# Mutating a minibinder against a GCN5-related N-acetyltransferase

The binder covers an exposed β-strand of its target and the face of a neighbouring helix. The strand offers backbone hydrogen bonds, while the helix presents a hydrophobic patch bordered by charged side chains. The target is a GCN5-related N-acetyltransferase from Alteromonadales, possibly one domain of the full protein, and the binder has 76 residues.

Target sequence: MQVTNDQGEVLAGAAARSFGDWLLLDTLWVSEALRGQDIGSKVLAEIEAMGLARGCTKCLLDTLNFQAKPFYEQRGYQVQWVQEGYPKTGCKYFMIKQLSE

Starting binder: SNFYALGAPKRNKKDGYIHFYFLLFDAEEKKFYAKDLKLNDKYYESEEGEISDKEAKEYLKEKLGMTIEEFFELIQ

The two are predicted to dock like this:
Amino acid sequence: MQVTNDQGEVLAGAAARSFGDWLLLDTLWVSEALRGQDIGSKVLAEIEAMGLARGCTKCLLDTLNFQAKPFYEQRGYQVQWVQEGYPKTGCKYFMIKQLSE
Amino acid sequence: SNFYALGAPKRNKKDGYIHFYFLLFDAEEKKFYAKDLKLNDKYYESEEGEISDKEAKEYLKEKLGMTIEEFFELIQ
Repeated sequence: MQVTNDQGEVLAGAAARSFGDWLLLDTLWVSEALRGQDIGSKVLAEIEAMGLARGCTKCLLDTLNFQAKPFYEQRGYQVQWVQEGYPKTGCKYFMIKQLSE
Repeated sequence: SNFYALGAPKRNKKDGYIHFYFLLFDAEEKKFYAKDLKLNDKYYESEEGEISDKEAKEYLKEKLGMTIEEFFELIQ
């Protein structure tokens, strides 16, 4: 999910929801102008804290971007399943992190 | 147990920090919360507080650039 200003410019976005014990990260995107300050890592940690405070123990996300895979892996996410041929020739990675330990 | 969170960054030129403004809706309580993450590469601070329905509408418009109707359409 993306947020735009009145001029239609895409700035960035983060969206999450919970269902039972699961936190679902819908979107985490940061514009190039904000990259290099580890903003994504800090926002991800805060989203995880939101879920923990509200009873979530696990976080699920999916991503098409193979560049994003290492970012999540370094932060404790593990690939659980790969949807091959998505949408036609690429892959969709489903990743899970255990939030409480 | 069911909540929804939507956030967006704004760069605040006055204080030089990046702010991520989150609106949270707890569907069990039917309450809104606002959360402001103030950060740069060395600093991190967050505050969260319950807000009224009227305040949530203003927060969405001013911080996230959307209406409350758009917010609920996104989280269905």

Nothing here comes from an assay: all structures and effects on binding are computed predictions.

At the outset, the binder's first strand pairs with the target strand, matching binder Phe3, Ala5 and Gly7 with target Ser18, Ala16 and Ala14. Its second and third strands lay side chains against the helix. Each round tests a mutation in the parent, the best design so far.

## Round 1: S1Q

The S1Q variant shows essentially unchanged predicted binding. Ser1, at the binder's amino terminus, hydrogen-bonds through its backbone to target Ser18. Glutamine only grazes target Arg17, Ser18 and Phe19, which suggests that this terminal bond contributes little. The parent keeps serine.

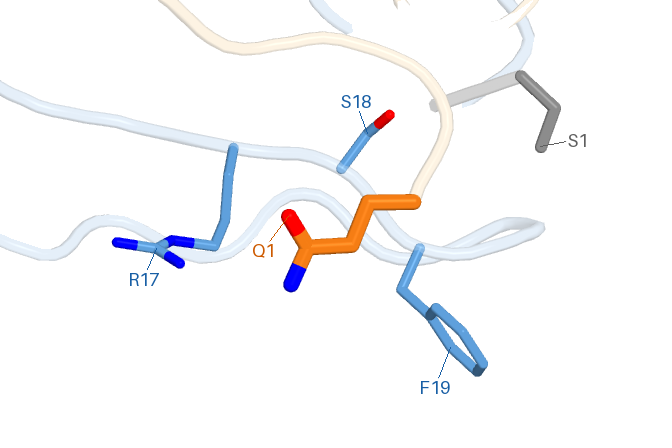
S1Q near target Arg17, Ser18 and Phe19, with the parent laid onto the new pose, the old side chain gray, the new one orange and target residues blue. Each close-up shows one of several predicted models, with close polar atoms joined by dashes; a bond that most other predictions lack is treated as absent in the text.

## Round 2: L6E

In the L6E variant, modelled recognition of the target is about equal to the parent's. Leu6, in the binder's first strand, rests on target Ala15, whereas glutamate merely brushes Ala14 and Ala15. Packing appears elsewhere, and binder Asp41 loses its bond to target Lys42. The leucine contact seems dispensable, but the mutation is not kept.

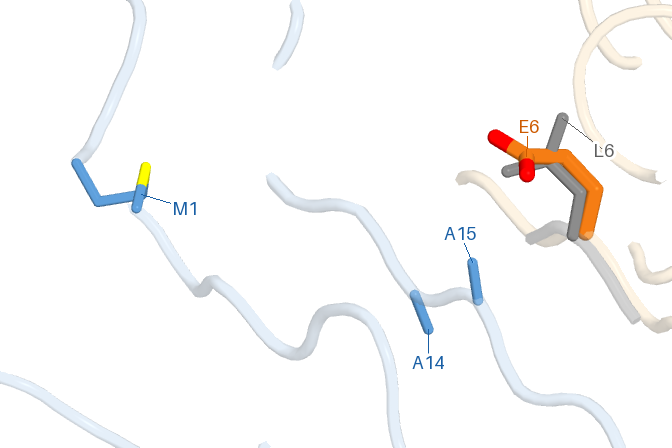
L6E beside target Met1, Ala14 and Ala15.

## Round 3: D41K

The binding prediction for D41K is a gain. Asp41, in a binder loop, makes a backbone hydrogen bond to target Lys42. Lysine has no lasting contact with the target, although binder Ser46 acquires a hydrogen bond to target Glu46. These contacts do not clearly explain the gain, which may be indirect. The variant becomes the parent.

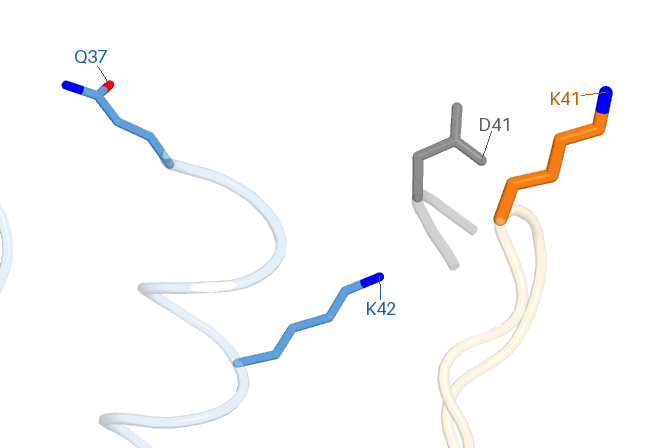
D41K with target Gln37 and Lys42.

## Round 4: T67S

If you make T67S in this binder, predicted binding stays about the same. The mutation removes a methyl group from a loop position where neither residue steadily touches the target. Binder Glu70 comes close to target Asp6, but these like charges carry no evident cost. Threonine stays.

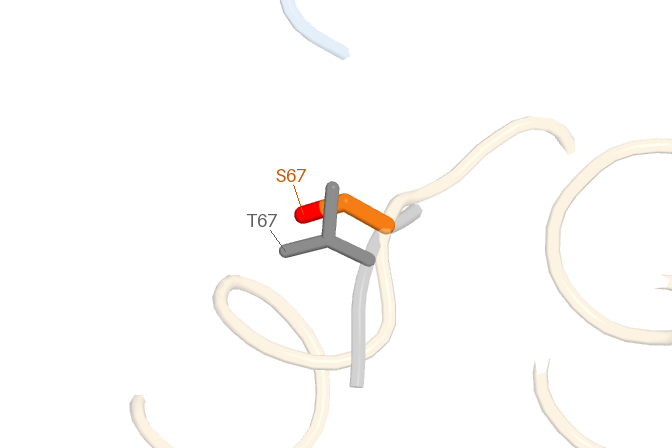
T67S, with no target residue near enough to be drawn.

## Round 5: F22I

With F22I in place, the target is predicted to be engaged less well than by the parent. Phe22 reaches from the binder's second strand to target Ala14, Ile47 and Met50, bridging strand and helix. Isoleucine retains only Met50, with which binder Phe3 also loses contact. The smaller side chain probably underfills this hydrophobic space, and new hydrogen bonds from binder Ser1 do not compensate. Phenylalanine is retained.

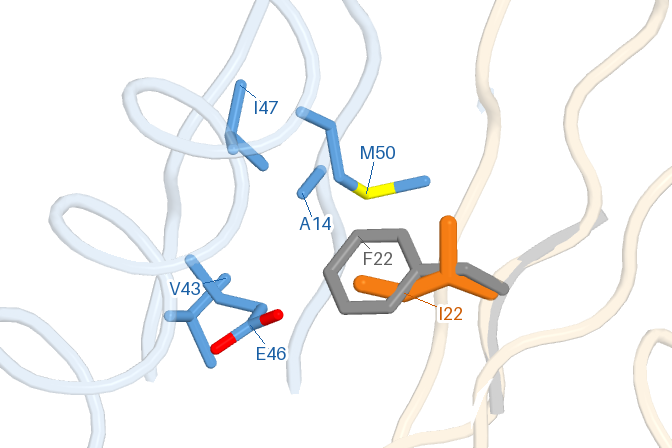
F22I among target Ala14, Val43, Glu46, Ile47 and Met50.

## Round 6: N2M

The computed effect of N2M on binding is detrimental. Asn2, in the binder's first strand, lies against target Phe19, but methionine lies against Arg17 and the pose shifts. Binder Phe3 now pairs with target Ala16, leaving Ser18 to binder Ser1, and binder Tyr4 loses target Arg17. This end of the strand has slipped by two residues, a likely cause of the loss. The parent stands.

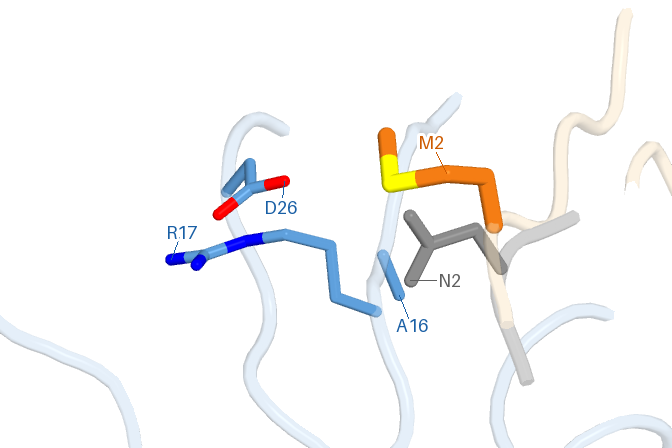
N2M near target Ala16, Arg17 and Asp26, with the parent superposed on the new pose.

## Round 7: Y4L

The Y4L variant shows poorer predicted binding. Both tyrosine and leucine at this first-strand position contact target Arg17, and the variant adds contacts elsewhere, so the contacts alone do not explain the result. One possibility is that an aromatic ring suits arginine's flat, charged guanidinium group better than an aliphatic chain does. Tyrosine stays.

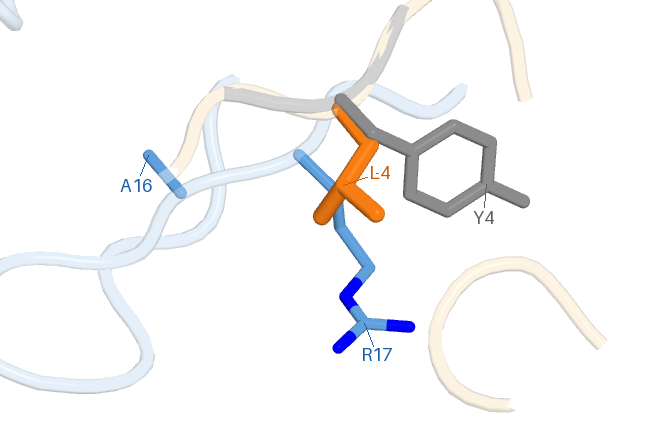
Y4L beside target Ala16 and Arg17.

## Round 8: L6I

In the L6I variant, predicted recognition roughly matches the parent's. Isoleucine gives up leucine's packing against target Ala15 and only skims Met1, Ala14 and Ala15. Together with L6E, this suggests that binder position 6 tolerates quite different side chains. Leucine is kept.

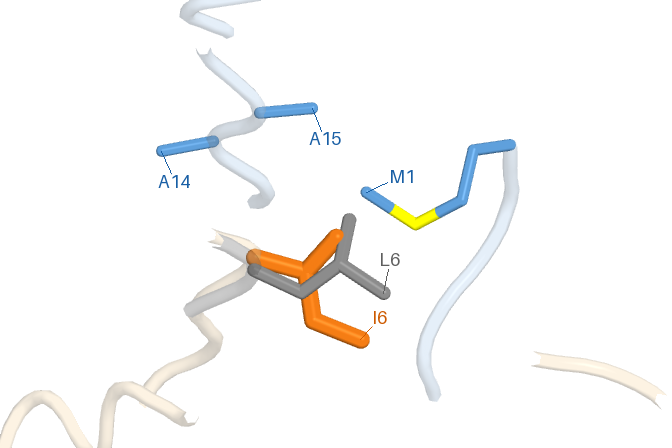
L6I with target Met1, Ala14 and Ala15.

## Round 9: F22V

The binding prediction for F22V is a large loss. Whereas binder Phe22 sits against target Ala14, Ile47 and Met50, the valine variant cannot be placed reliably on the target. Valine is smaller than isoleucine and fares worse, supporting the inference that this position needs bulk and reach. The mutation is discarded.

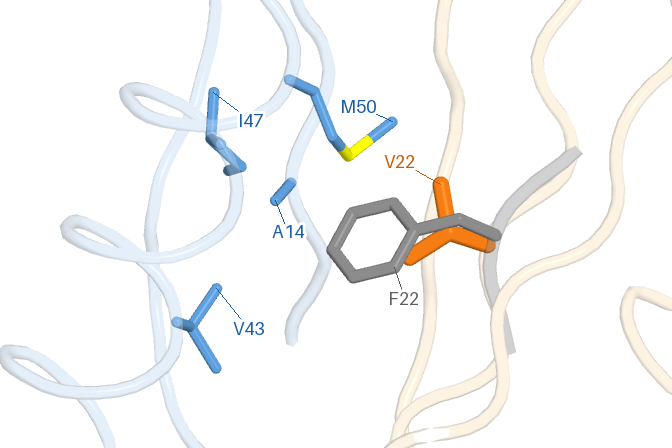
F22V with target Ala14, Val43, Ile47 and Met50.

## Round 10: N2V

If you make N2V, modelled binding goes down. Like methionine, valine trades target Phe19 for Arg17, and the same slip pairs binder Ser1 with target Ser18 and binder Phe3 with target Ala16. Two differently shaped hydrophobic residues thus behave alike, suggesting that asparagine helps set the register, the alignment of the paired strands. The binder keeps Asn2.

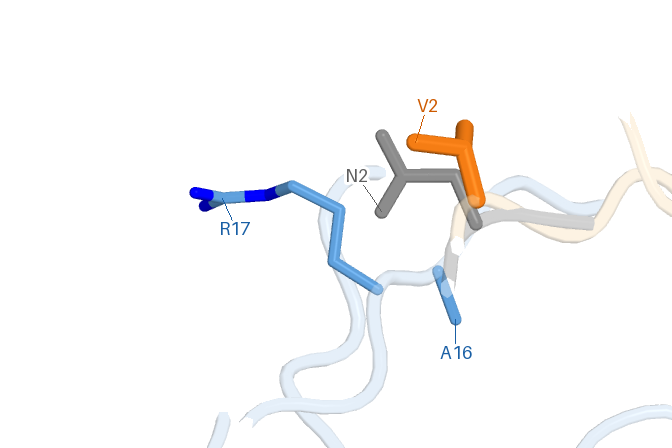
N2V near target Ala16 and Arg17, with the parent superposed on the new pose.

## Round 11: P9A

With P9A in place, the target is predicted to be engaged better than by the parent. Pro9, in the binder's first strand, touches target Ala12 and Leu34, but proline lacks the amide hydrogen used in strand pairing. Alanine supplies it and forms backbone hydrogen bonds with target Leu11 and Ala12.

The pose shifts: binder Lys10 meets target Val10, and binder Phe3 exchanges target Met50 for Cys56. Binder Phe20 and Leu37 lose some packing, but the longer pairing plausibly outweighs this. P9A joins D41K in the parent.

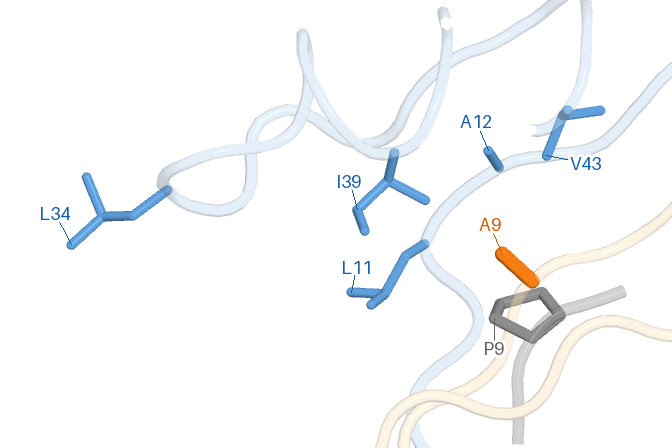
P9A among target Leu11, Ala12, Leu34, Ile39 and Val43.

## Round 12: A5V

The computed effect of A5V is about neutral. Valine preserves the first strand's backbone pairing with target Ala16 and adds packing against Ala16 and Ile47. There appears to be room for the extra methyl groups, but little reward. Alanine stays.

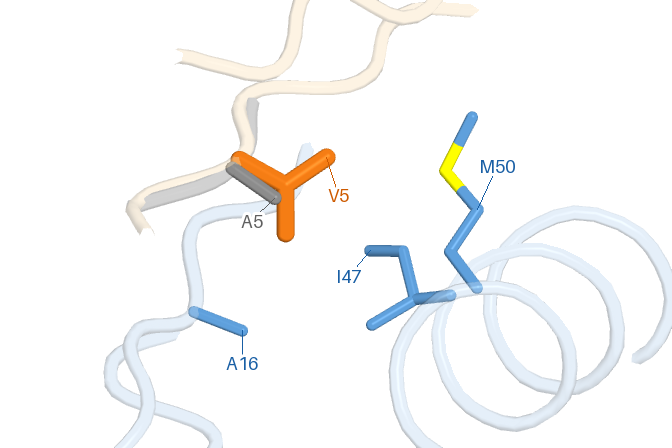
A5V beside target Ala16, Ile47 and Met50.

## Round 13: F20W

The F20W variant shows little change in predicted binding. Phe20, in the binder's second strand, contacts target Ile39, Lys42 and Val43. Tryptophan leaves Lys42 and extends to target Ala12, Gly13 and Ala14, while binder Ile18 loses target Leu11 and Ile39. The gains and losses may cancel, and phenylalanine is kept.

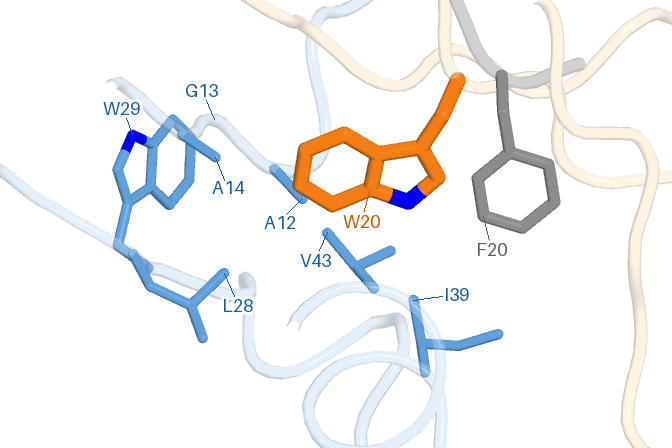
F20W among target Ala12, Gly13, Ala14, Leu28, Trp29, Ile39 and Val43.

## Round 14: R11K

In the R11K variant, modelled recognition is on a par with the parent's. Both residues pair the binder's first strand with target Glu9 through the backbone, and lysine adds contact with target Leu11. Conserving both charge and pairing probably accounts for the tolerance. The parent is unchanged.

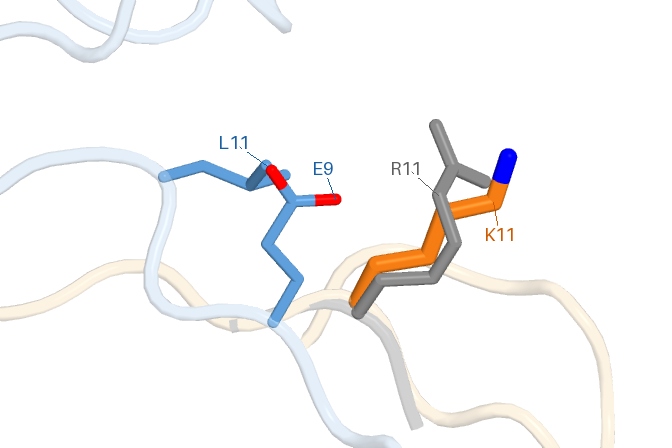
R11K beside target Glu9 and Leu11.

## Round 15: K10E

The binding prediction for K10E is no appreciable change. Lys10, in the binder's first strand, leans on target Val10, whereas glutamate hydrogen-bonds to target Asn5 in a shifted pose. Neither charge seems strongly preferred here, and lysine stays.

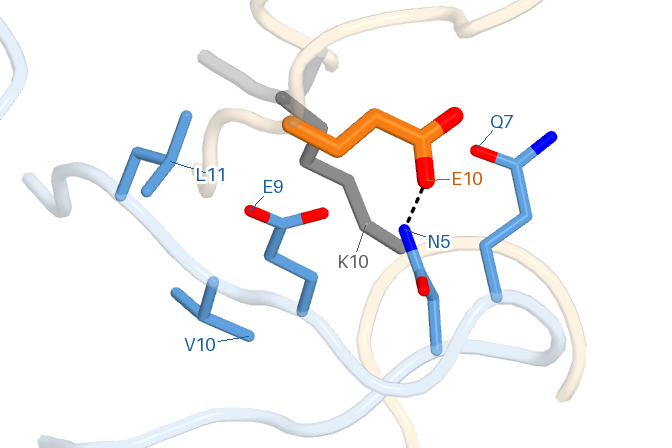
K10E with target Asn5, Gln7, Glu9, Val10 and Leu11.

## Round 16: F3L

If you make F3L, predicted binding holds roughly steady. Binder Phe3 nestles among target Ser18, Leu23, Gly51, Arg54 and Cys56. Leucine packs only against Arg54 but keeps the backbone bonds to Ser18, suggesting that pairing matters more here than the ring. The mutation is not carried forward.

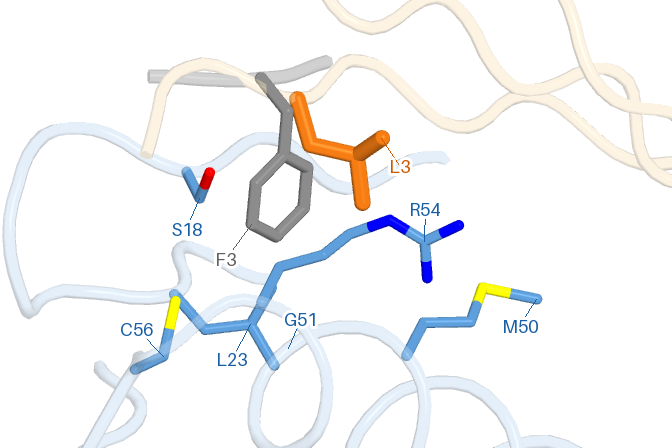
F3L among target Ser18, Leu23, Met50, Gly51, Arg54 and Cys56.

## What the target asks of a binder

The best design is D41K+P9A, which is predicted to bind far better than the starting binder and has a confidently modelled interface.

Final binder: SNFYALGAAKRNKKDGYIHFYFLLFDAEEKKFYAKDLKLNKKYYESEEGEISDKEAKEYLKEKLGMTIEEFFELIQ

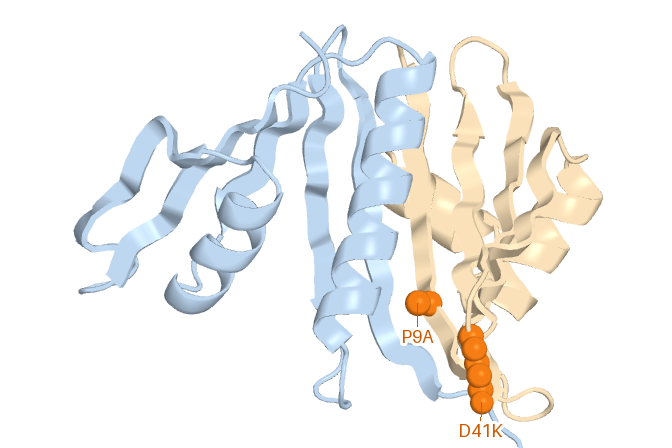
The final complex, with the target pale blue, the binder pale orange and the side chains changed by D41K+P9A as orange spheres.

The predictions favor a long, well-paired edge strand. Binder positions 3, 5, 7, 9 and 11 bond to the target backbone from Ser18 to Glu9, with alanine preferred to proline at position 9. Along that strand, they favor polar Asn2 for its apparent role in setting the register, and aromatic Tyr4 against target Arg17.

Against the helix, they favor a large hydrophobic side chain at binder position 22, where phenylalanine meets target Val43, Glu46, Ile47 and Met50. Either phenylalanine or tryptophan serves at position 20. Binder Lys35 and Asp26 form salt bridges to target Glu46 and Arg54, respectively, though neither is tested by mutation. Lysine is preferred to aspartate at binder position 41, for uncertain reasons.

Binder positions 1, 3, 5, 6, 10, 11 and 67 tolerate the substitutions tried. The models argue against smaller aliphatic residues at position 22, methionine or valine at position 2, leucine at position 4, and a proline that cuts the strand pairing short.